An arginine on a helix of the target, a PAS domain-containing protein from Rhodospirillales, stands out at this binding site: its positive charge lies between an acidic stretch and a patch of leucines and prolines. The binder is an antibody Fv, with its VH and VL chains each numbered sequentially. All structures here are models, so every effect on binding should be read as a prediction.

Target: MVVARKRPWGTGGDRQKQMCNGDDVLPRLQSPLHLEAYKYWRSKKSGDLLPGRDAIDPLELPSVLPWLNLVDVVRDGKKYRFRHRLIGTGIVERFGRDATGAWFEDIYDPAVTDAQVKSLMALVESRQAELALTPMPIAEKNFMTYQRLAMPLASDGITVDMIMIVIDFDEQRMT

Starting design: VH: QVQLKQSGPGLVQPGGSLSITCTVSGFSLEEYNFHWVRQSPGKGLEWLGVISDKGKIRYNTPFTSRLSINKDNSKSQVFFKMNSLQSNDTAIYYCARTAHDLSLLIAYWGQGTLVTVSA VL: DIQMTQSPVILSVSPGERVSFSCRASQSVSMSLHWYQQRTNGSPRLLIKYISRSASGIPSRFSGSGSGTDFTLSINSVESEDIADYYCQQIFTLPFTFGAGTKLELK

In silico complex, binder last:
């Protein structure tokens, strides 16, 4: 049944811009939600070893969970693939669509997929947290941006296998 | 099919102990968090505690000294034990499962276990 | 602790009428506000999650709205199967807390 075309989910993601990474992230966080999440993630590191998903306790982050997005990092030969493992219900409400379980290439236009893969590969290889400006993925609001905080996770402490993303929509602004 | 089956009702003397077993089916216990909630006449629903998918536990503060929550992943069972019961602990006790491993939203409830503390 | 206050205690309505349930939090709970339905002799059932999202299998006549501290559950045309107690819950901060409930009955 082809009655009306669905809008692509996550439109405008190919226009996101990194604000900072690594040690520059903390001093640039303006969101109390981001501050809570970042400090929590940092507290779970052991020296230079990244925390794995097993170190993330939902009971310690109840206010953050609705705004939490998890992305699986899967190595397919020499390529990376990314999948939405979990999209918090608050994010789903604001984006209007739940893509939990979907691979990026299955739900984004190819140009958006390529840009997302390139951006997340850089995070994976640096093993550093990142703050970025990201357009709203809703066509009627994609002139607005929000700040996205991304924090790598590694079950072995070294090889990034998941990315923890926290979005605070109260930091939206016009572009 | 998601099912949470609780052990049957109990009659407890003042000062006694309560144990409830919640046996689950249709899913892996390791992928969800579990709450315990009780309901007394006139007081409504009262959150008692939660055990995470990784076995971490939080209790509501008034119950911390007398409440123990645990689980056995291999048996698909979540356990609830409360000591030093008094008449105001008479209630229906529920186990409840969350929507997923990083959710604290209760999505499924057991059938409840009526516990009566007689004077 | 965050106190959740529901009003009224009882709502008496005729079938087909619109009804609204009020829930107020003693401080902001952001979006972490949920509604449960409990029929006589039944367990609670998740009805509305995160203020306004229907749970799986919930009839479209149920809707939720609100923000921060003030929340509303609505049934746009009450049916006899809707006779139940309705509870709100916050999961914004520990300890998680429920309202005292609102009973819906038919005239």

That arginine is target R53. At the start, VH D53 and D101 form salt bridges with it, while CDR-H3 lays leucines against the nonpolar patch. VL covers the surface around target S63, P66 and T89. Each variant is compared with its parent, the best design up to that point.

## Variant 1: VH K54R and D101E

Q: What happens with K54R in CDR-H2 and D101E in CDR-H3 together?

A: The pair is predicted to improve binding, and both mutations carry forward. VH R54 keeps the lysine's salt bridge to target D54 and adds contact with D57, although it comes near the like charge of target R53. VH E101 bridges target R53 and R85, as the aspartate did. Nearby, VH K56 gains a salt bridge to target E60. Longer side chains may reach their partners more comfortably, but neither mutation can be credited alone.

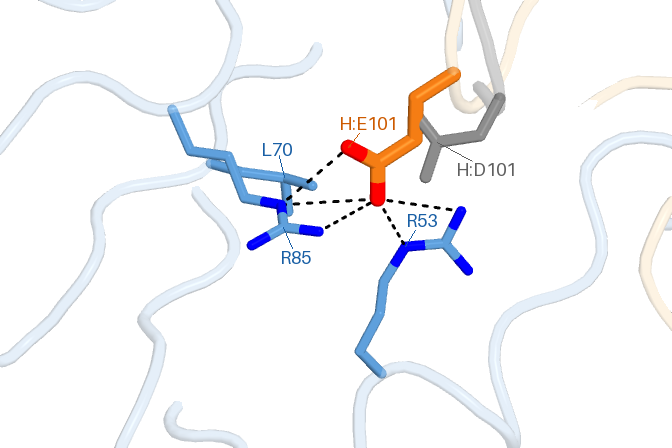
VH D101E is shown with target R53, L70 and R85, with the old side chain gray, the new one orange and target residues blue. Each close-up shows one of several predicted models, with close polar atoms joined by dashes; the text counts only contacts that most of the models share.

## Variant 2: VH K56Y

Q: How does K56Y in CDR-H2 fare?

A: It ranks far better and becomes the parent. The lysine lay against target D57 and paired with E60. Tyrosine gives up that salt bridge, stays against D57 and hydrogen-bonds to the backbone of target D54. Meanwhile VH R58 gains salt bridges to D57 and E60, and VH S52 shifts from target L59 to P58. The gain plausibly comes from this division of labor, with tyrosine anchoring the backbone and arginine meeting the acids.

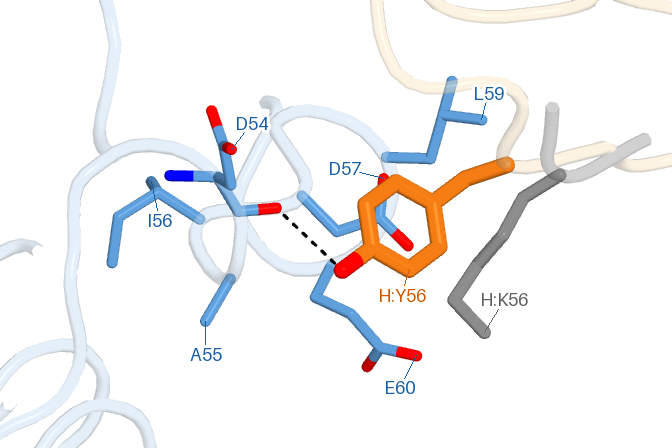
VH K56Y is shown with target D54, A55, I56, D57, L59 and E60.

## Variant 3: VH L102W

Q: What does L102W do in CDR-H3?

A: The variant is predicted to bind far more weakly and is set aside. Leucine nestles among target R53, P58, L70 and L86. Tryptophan reaches I56, L65 and L68 as well, but loses P58, and neighboring VH E101 loses its salt bridge to target R53. The bulky ring probably disturbs the loop's fit, so touching more surface does not help.

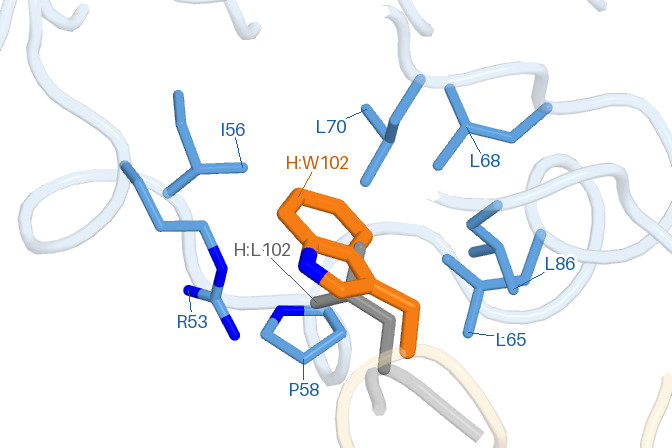
VH L102W is shown with target R53, I56, P58, L65, L68, L70 and L86.

## Variant 4: VL Y50W

Q: What is the effect of Y50W in CDR-L2?

A: It underperforms in silico, so tyrosine stays. Both rings rest against target P66 and T89, and tryptophan even adds a hydrogen bond to T89. These contacts do not explain the loss.

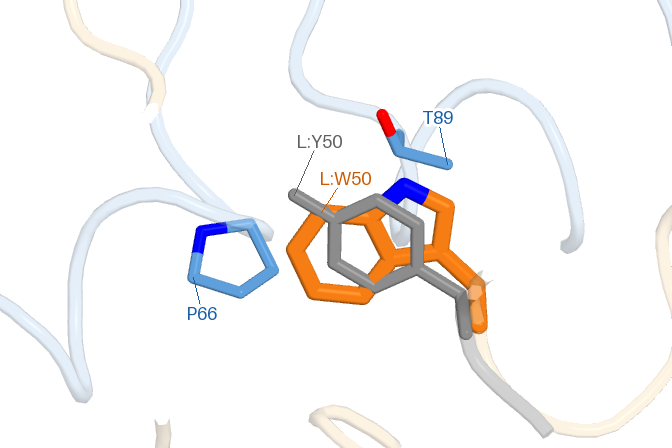
VL Y50W is shown with target P66 and T89.

## Variant 5: VL S32R and I91E

Q: How do S32R in CDR-L1 and I91E in CDR-L3 perform together?

A: They rank far worse, and neither is kept. In the parent, VL S32 only grazes target P66, and VL I91 grazes P62. The variant cannot be placed reliably on the target, so its contacts are unknown. Charged groups beside nonpolar prolines may shed water without finding a partner, though either mutation could be responsible.

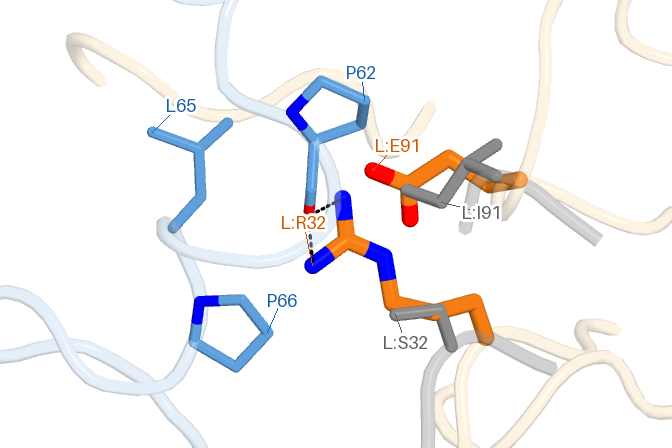
VL S32R and I91E are shown with target P62, L65 and P66.

## Variant 6: VH Y56K and VL R53S

Q: What follows from pairing Y56K in CDR-H2 with R53S in CDR-L2?

A: The combination is predicted to impair binding and is dropped. The restored lysine regains its salt bridge to target E60, but the hydrogen bond to the D54 backbone disappears, along with the salt bridges of VH R58. VL position 53 only brushes the target, at T89 and V92 before and at E93 after. Variant 2 suggests that losing the tyrosine is the cause, although the VL mutation is not tested alone.

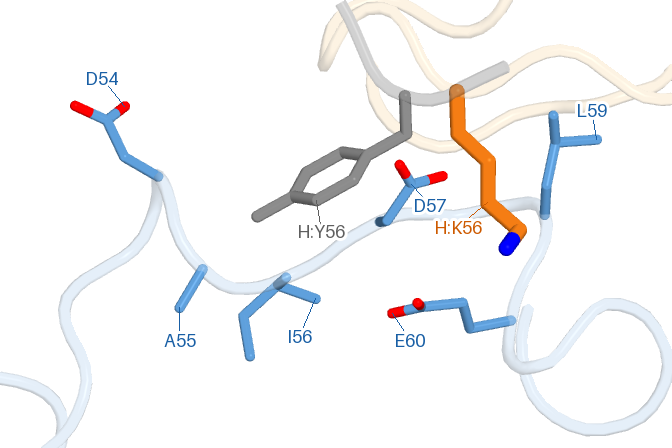
VH Y56K is shown with target D54, A55, I56, D57, L59 and E60.

## Variant 7: VH L102W and VL F92Y

Q: What happens when L102W in CDR-H3 comes with F92Y in CDR-L3?

A: This variant ranks worse, and the parent stands. Tryptophan spreads to target I56, L65 and L68 and this time retains P58, but VH L104 loses touch with that proline and VH E101 lies less snugly against target R53. VL Y92 meets target S63 just as phenylalanine did. Given variant 3, crowding by tryptophan is the likelier cause.

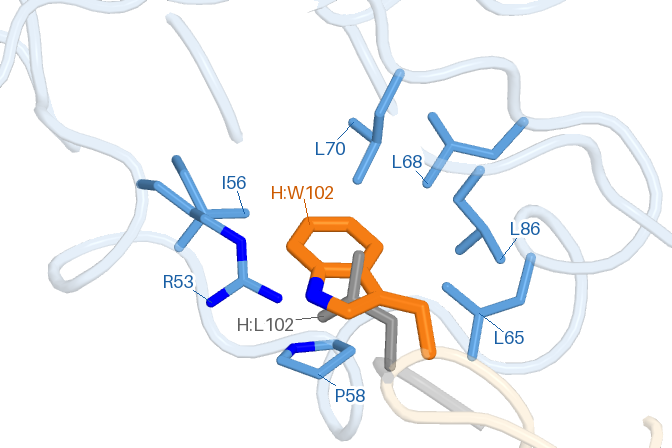
VH L102W is shown with target R53, I56, P58, L65, L68, L70 and L86.

## Variant 8: VH R58H

Q: How does R58H in CDR-H2 compare with the parent?

A: Weaker binding is predicted, so arginine remains. It lies along target L59 and forms salt bridges with D57 and E60. Histidine still touches L59 and E60 and hydrogen-bonds to D57, but the salt bridges are gone. Being shorter and mostly uncharged at neutral pH, it is probably a poorer match for these acids.

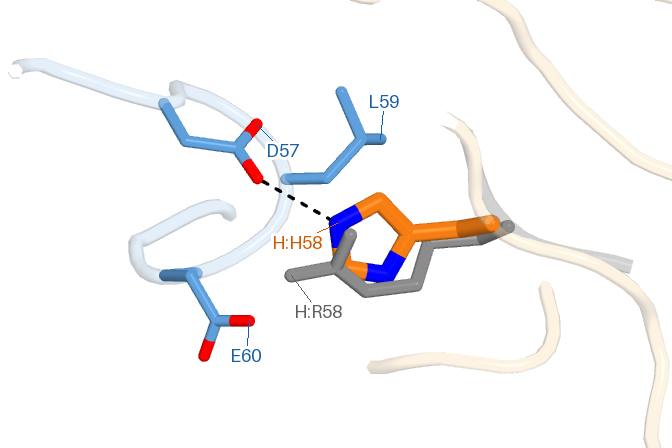
VH R58H is shown with target D57, L59 and E60.

## Variant 9: VH L104F

Q: What comes of L104F in CDR-H3?

A: It underperforms by a wide margin in silico and is discarded. Leucine fits among target P58, L59, P62 and L65. Phenylalanine loses P62, while VH S52 slips off P58 and VH E101 sits less closely against target R53. A broad, flat ring seems to suit this nonpolar hollow poorly.

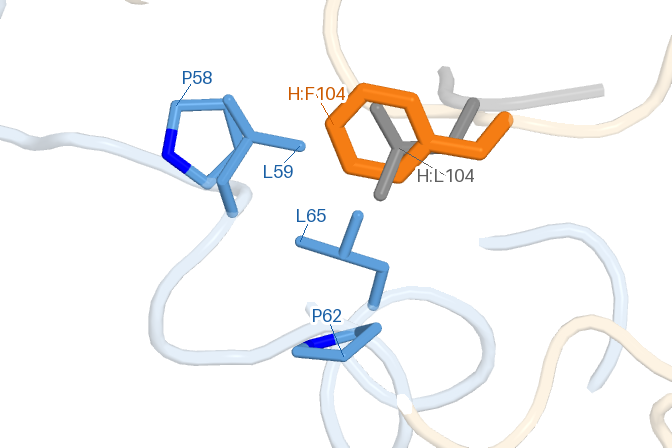
VH L104F is shown with target P58, L59, P62 and L65.

## Variant 10: VL F92Y

Q: What does F92Y in CDR-L3 do by itself?

A: Predicted binding is essentially unchanged, and the parent keeps phenylalanine. Either residue rests against target S63 and makes a backbone-to-backbone hydrogen bond with it, which needs no side-chain hydroxyl. This neutral result further points to tryptophan as the liability in variant 7.

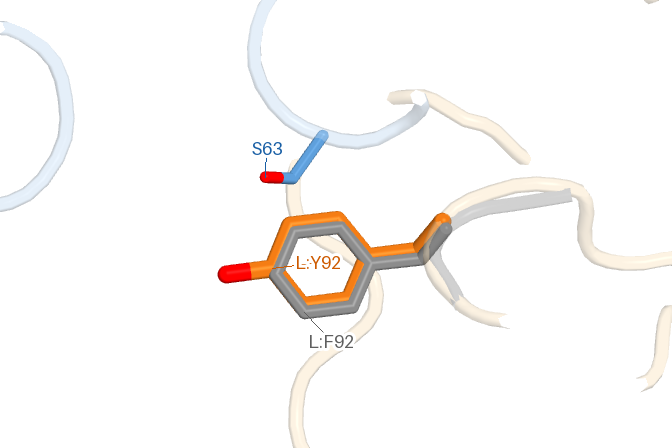
VL F92Y is shown with target S63.

## Variant 11: VH R54G

Q: How does the design respond to R54G in CDR-H2?

A: It ranks far worse, and arginine is retained. That side chain lies against target R53 and forms a salt bridge with D54, whereas glycine makes no lasting contact. VH Y56 also loses its hydrogen bond to the D54 backbone. The arginine's contacts apparently outweigh any repulsion from target R53, and glycine may also loosen the loop.

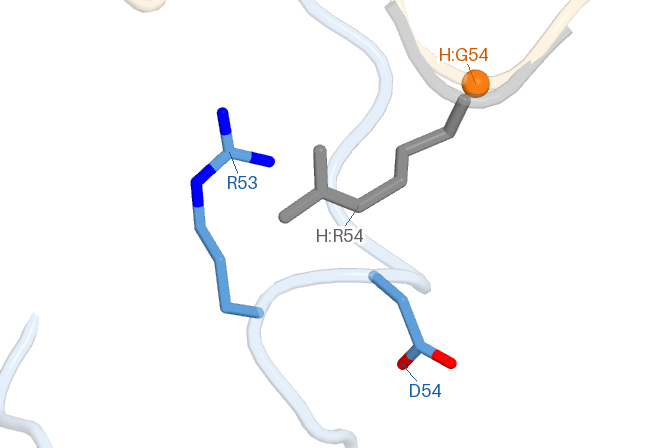
VH R54G is shown with target R53 and D54.

## Variant 12: VH A99Y and L102W

Q: What is the result of combining A99Y and L102W in CDR-H3?

A: The pair is predicted to bind more weakly and is not carried forward. VH position 99 stays clear of the target as either residue. Tryptophan adds target I56 and L68 to the leucine's contacts, while VH E101 again loses its salt bridge to target R53. Tryptophan is the probable cause, though the contacts leave unclear why the loss is smaller than in variant 3.

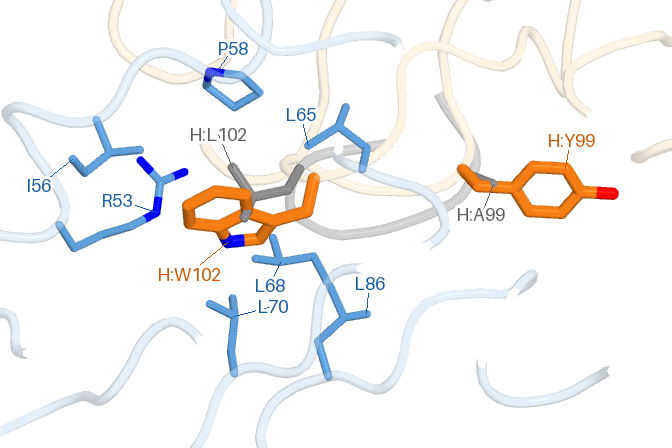
VH L102W and A99Y are shown with target R53, I56, P58, L65, L68, L70 and L86.

## Variant 13: VH S52W

Q: Where does S52W in CDR-H2 leave the design?

A: It ranks far worse, so serine stays. The small serine sits directly against target P58. With tryptophan, modeling finds no dependable binding arrangement, which suggests there is too little room for the ring.

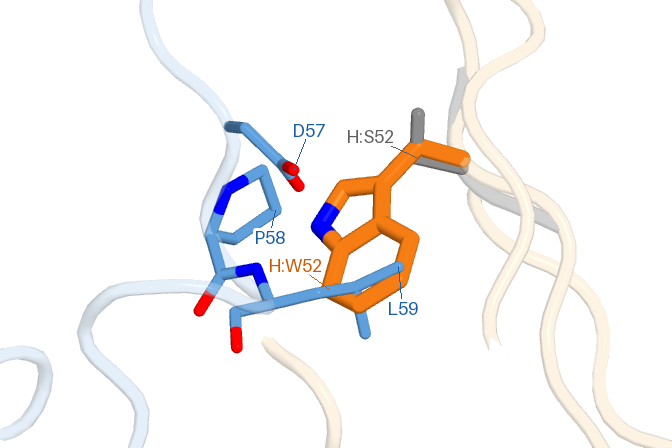
VH S52W is shown with target D57, P58 and L59, with the variant laid onto the parent's pose.

## Variant 14: VH L104I

Q: What effect does L104I have in CDR-H3?

A: The mutation is predicted to impair binding and is left out. Isoleucine keeps target P58, P62 and L65 but loses L59, and VH S52 and E101 loosen as they did in variant 9. Isoleucine matches leucine in size but branches nearer the backbone, so shape appears to matter here as well as bulk.

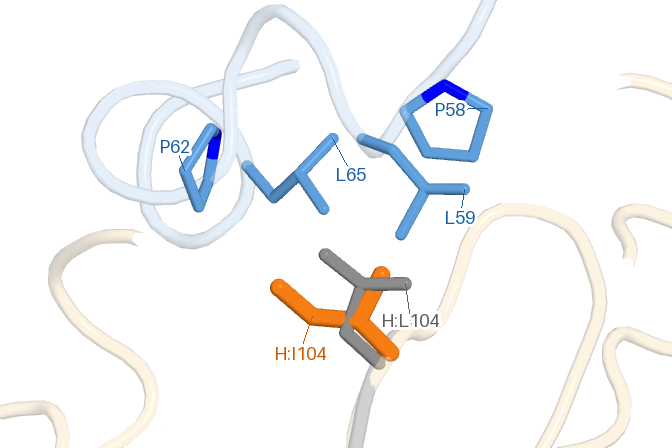
VH L104I is shown with target P58, L59, P62 and L65.

## What the target wants

The best design is variant 2, which carries VH K54R, K56Y and D101E and ranks far better than the start.

Final design: VH: QVQLKQSGPGLVQPGGSLSITCTVSGFSLEEYNFHWVRQSPGKGLEWLGVISDRGYIRYNTPFTSRLSINKDNSKSQVFFKMNSLQSNDTAIYYCARTAHELSLLIAYWGQGTLVTVSA VL: DIQMTQSPVILSVSPGERVSFSCRASQSVSMSLHWYQQRTNGSPRLLIKYISRSASGIPSRFSGSGSGTDFTLSINSVESEDIADYYCQQIFTLPFTFGAGTKLELK

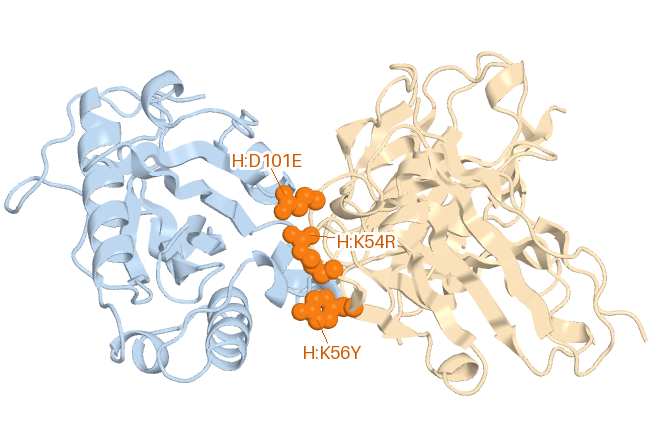
The whole final complex is shown with the target pale blue, the binder pale orange and side chains that differ from the start as orange spheres.

The predictions favor matched charges along the polar side of the site: acids at VH 53 and 101 facing target R53, with E101 also reaching R85, and arginines at VH 54 and 58 facing target D54, D57 and E60. Between the arginines, they favor tyrosine at VH 56, hydrogen-bonded to the target backbone.

Against the leucine and proline patch, the models prefer leucines at VH 102 and 104 and a small residue at VH 52. In VL, they prefer tyrosine to tryptophan at 50 and accept phenylalanine or tyrosine at 92.

They argue against large aromatics at VH 52, 102 and 104, isoleucine at VH 104, removing either arginine at VH 54 or 58, and placing charges at VL 32 and 91 together. In these models, a side chain that preserves its neighbors' fit tends to do better than one that simply touches more of the target.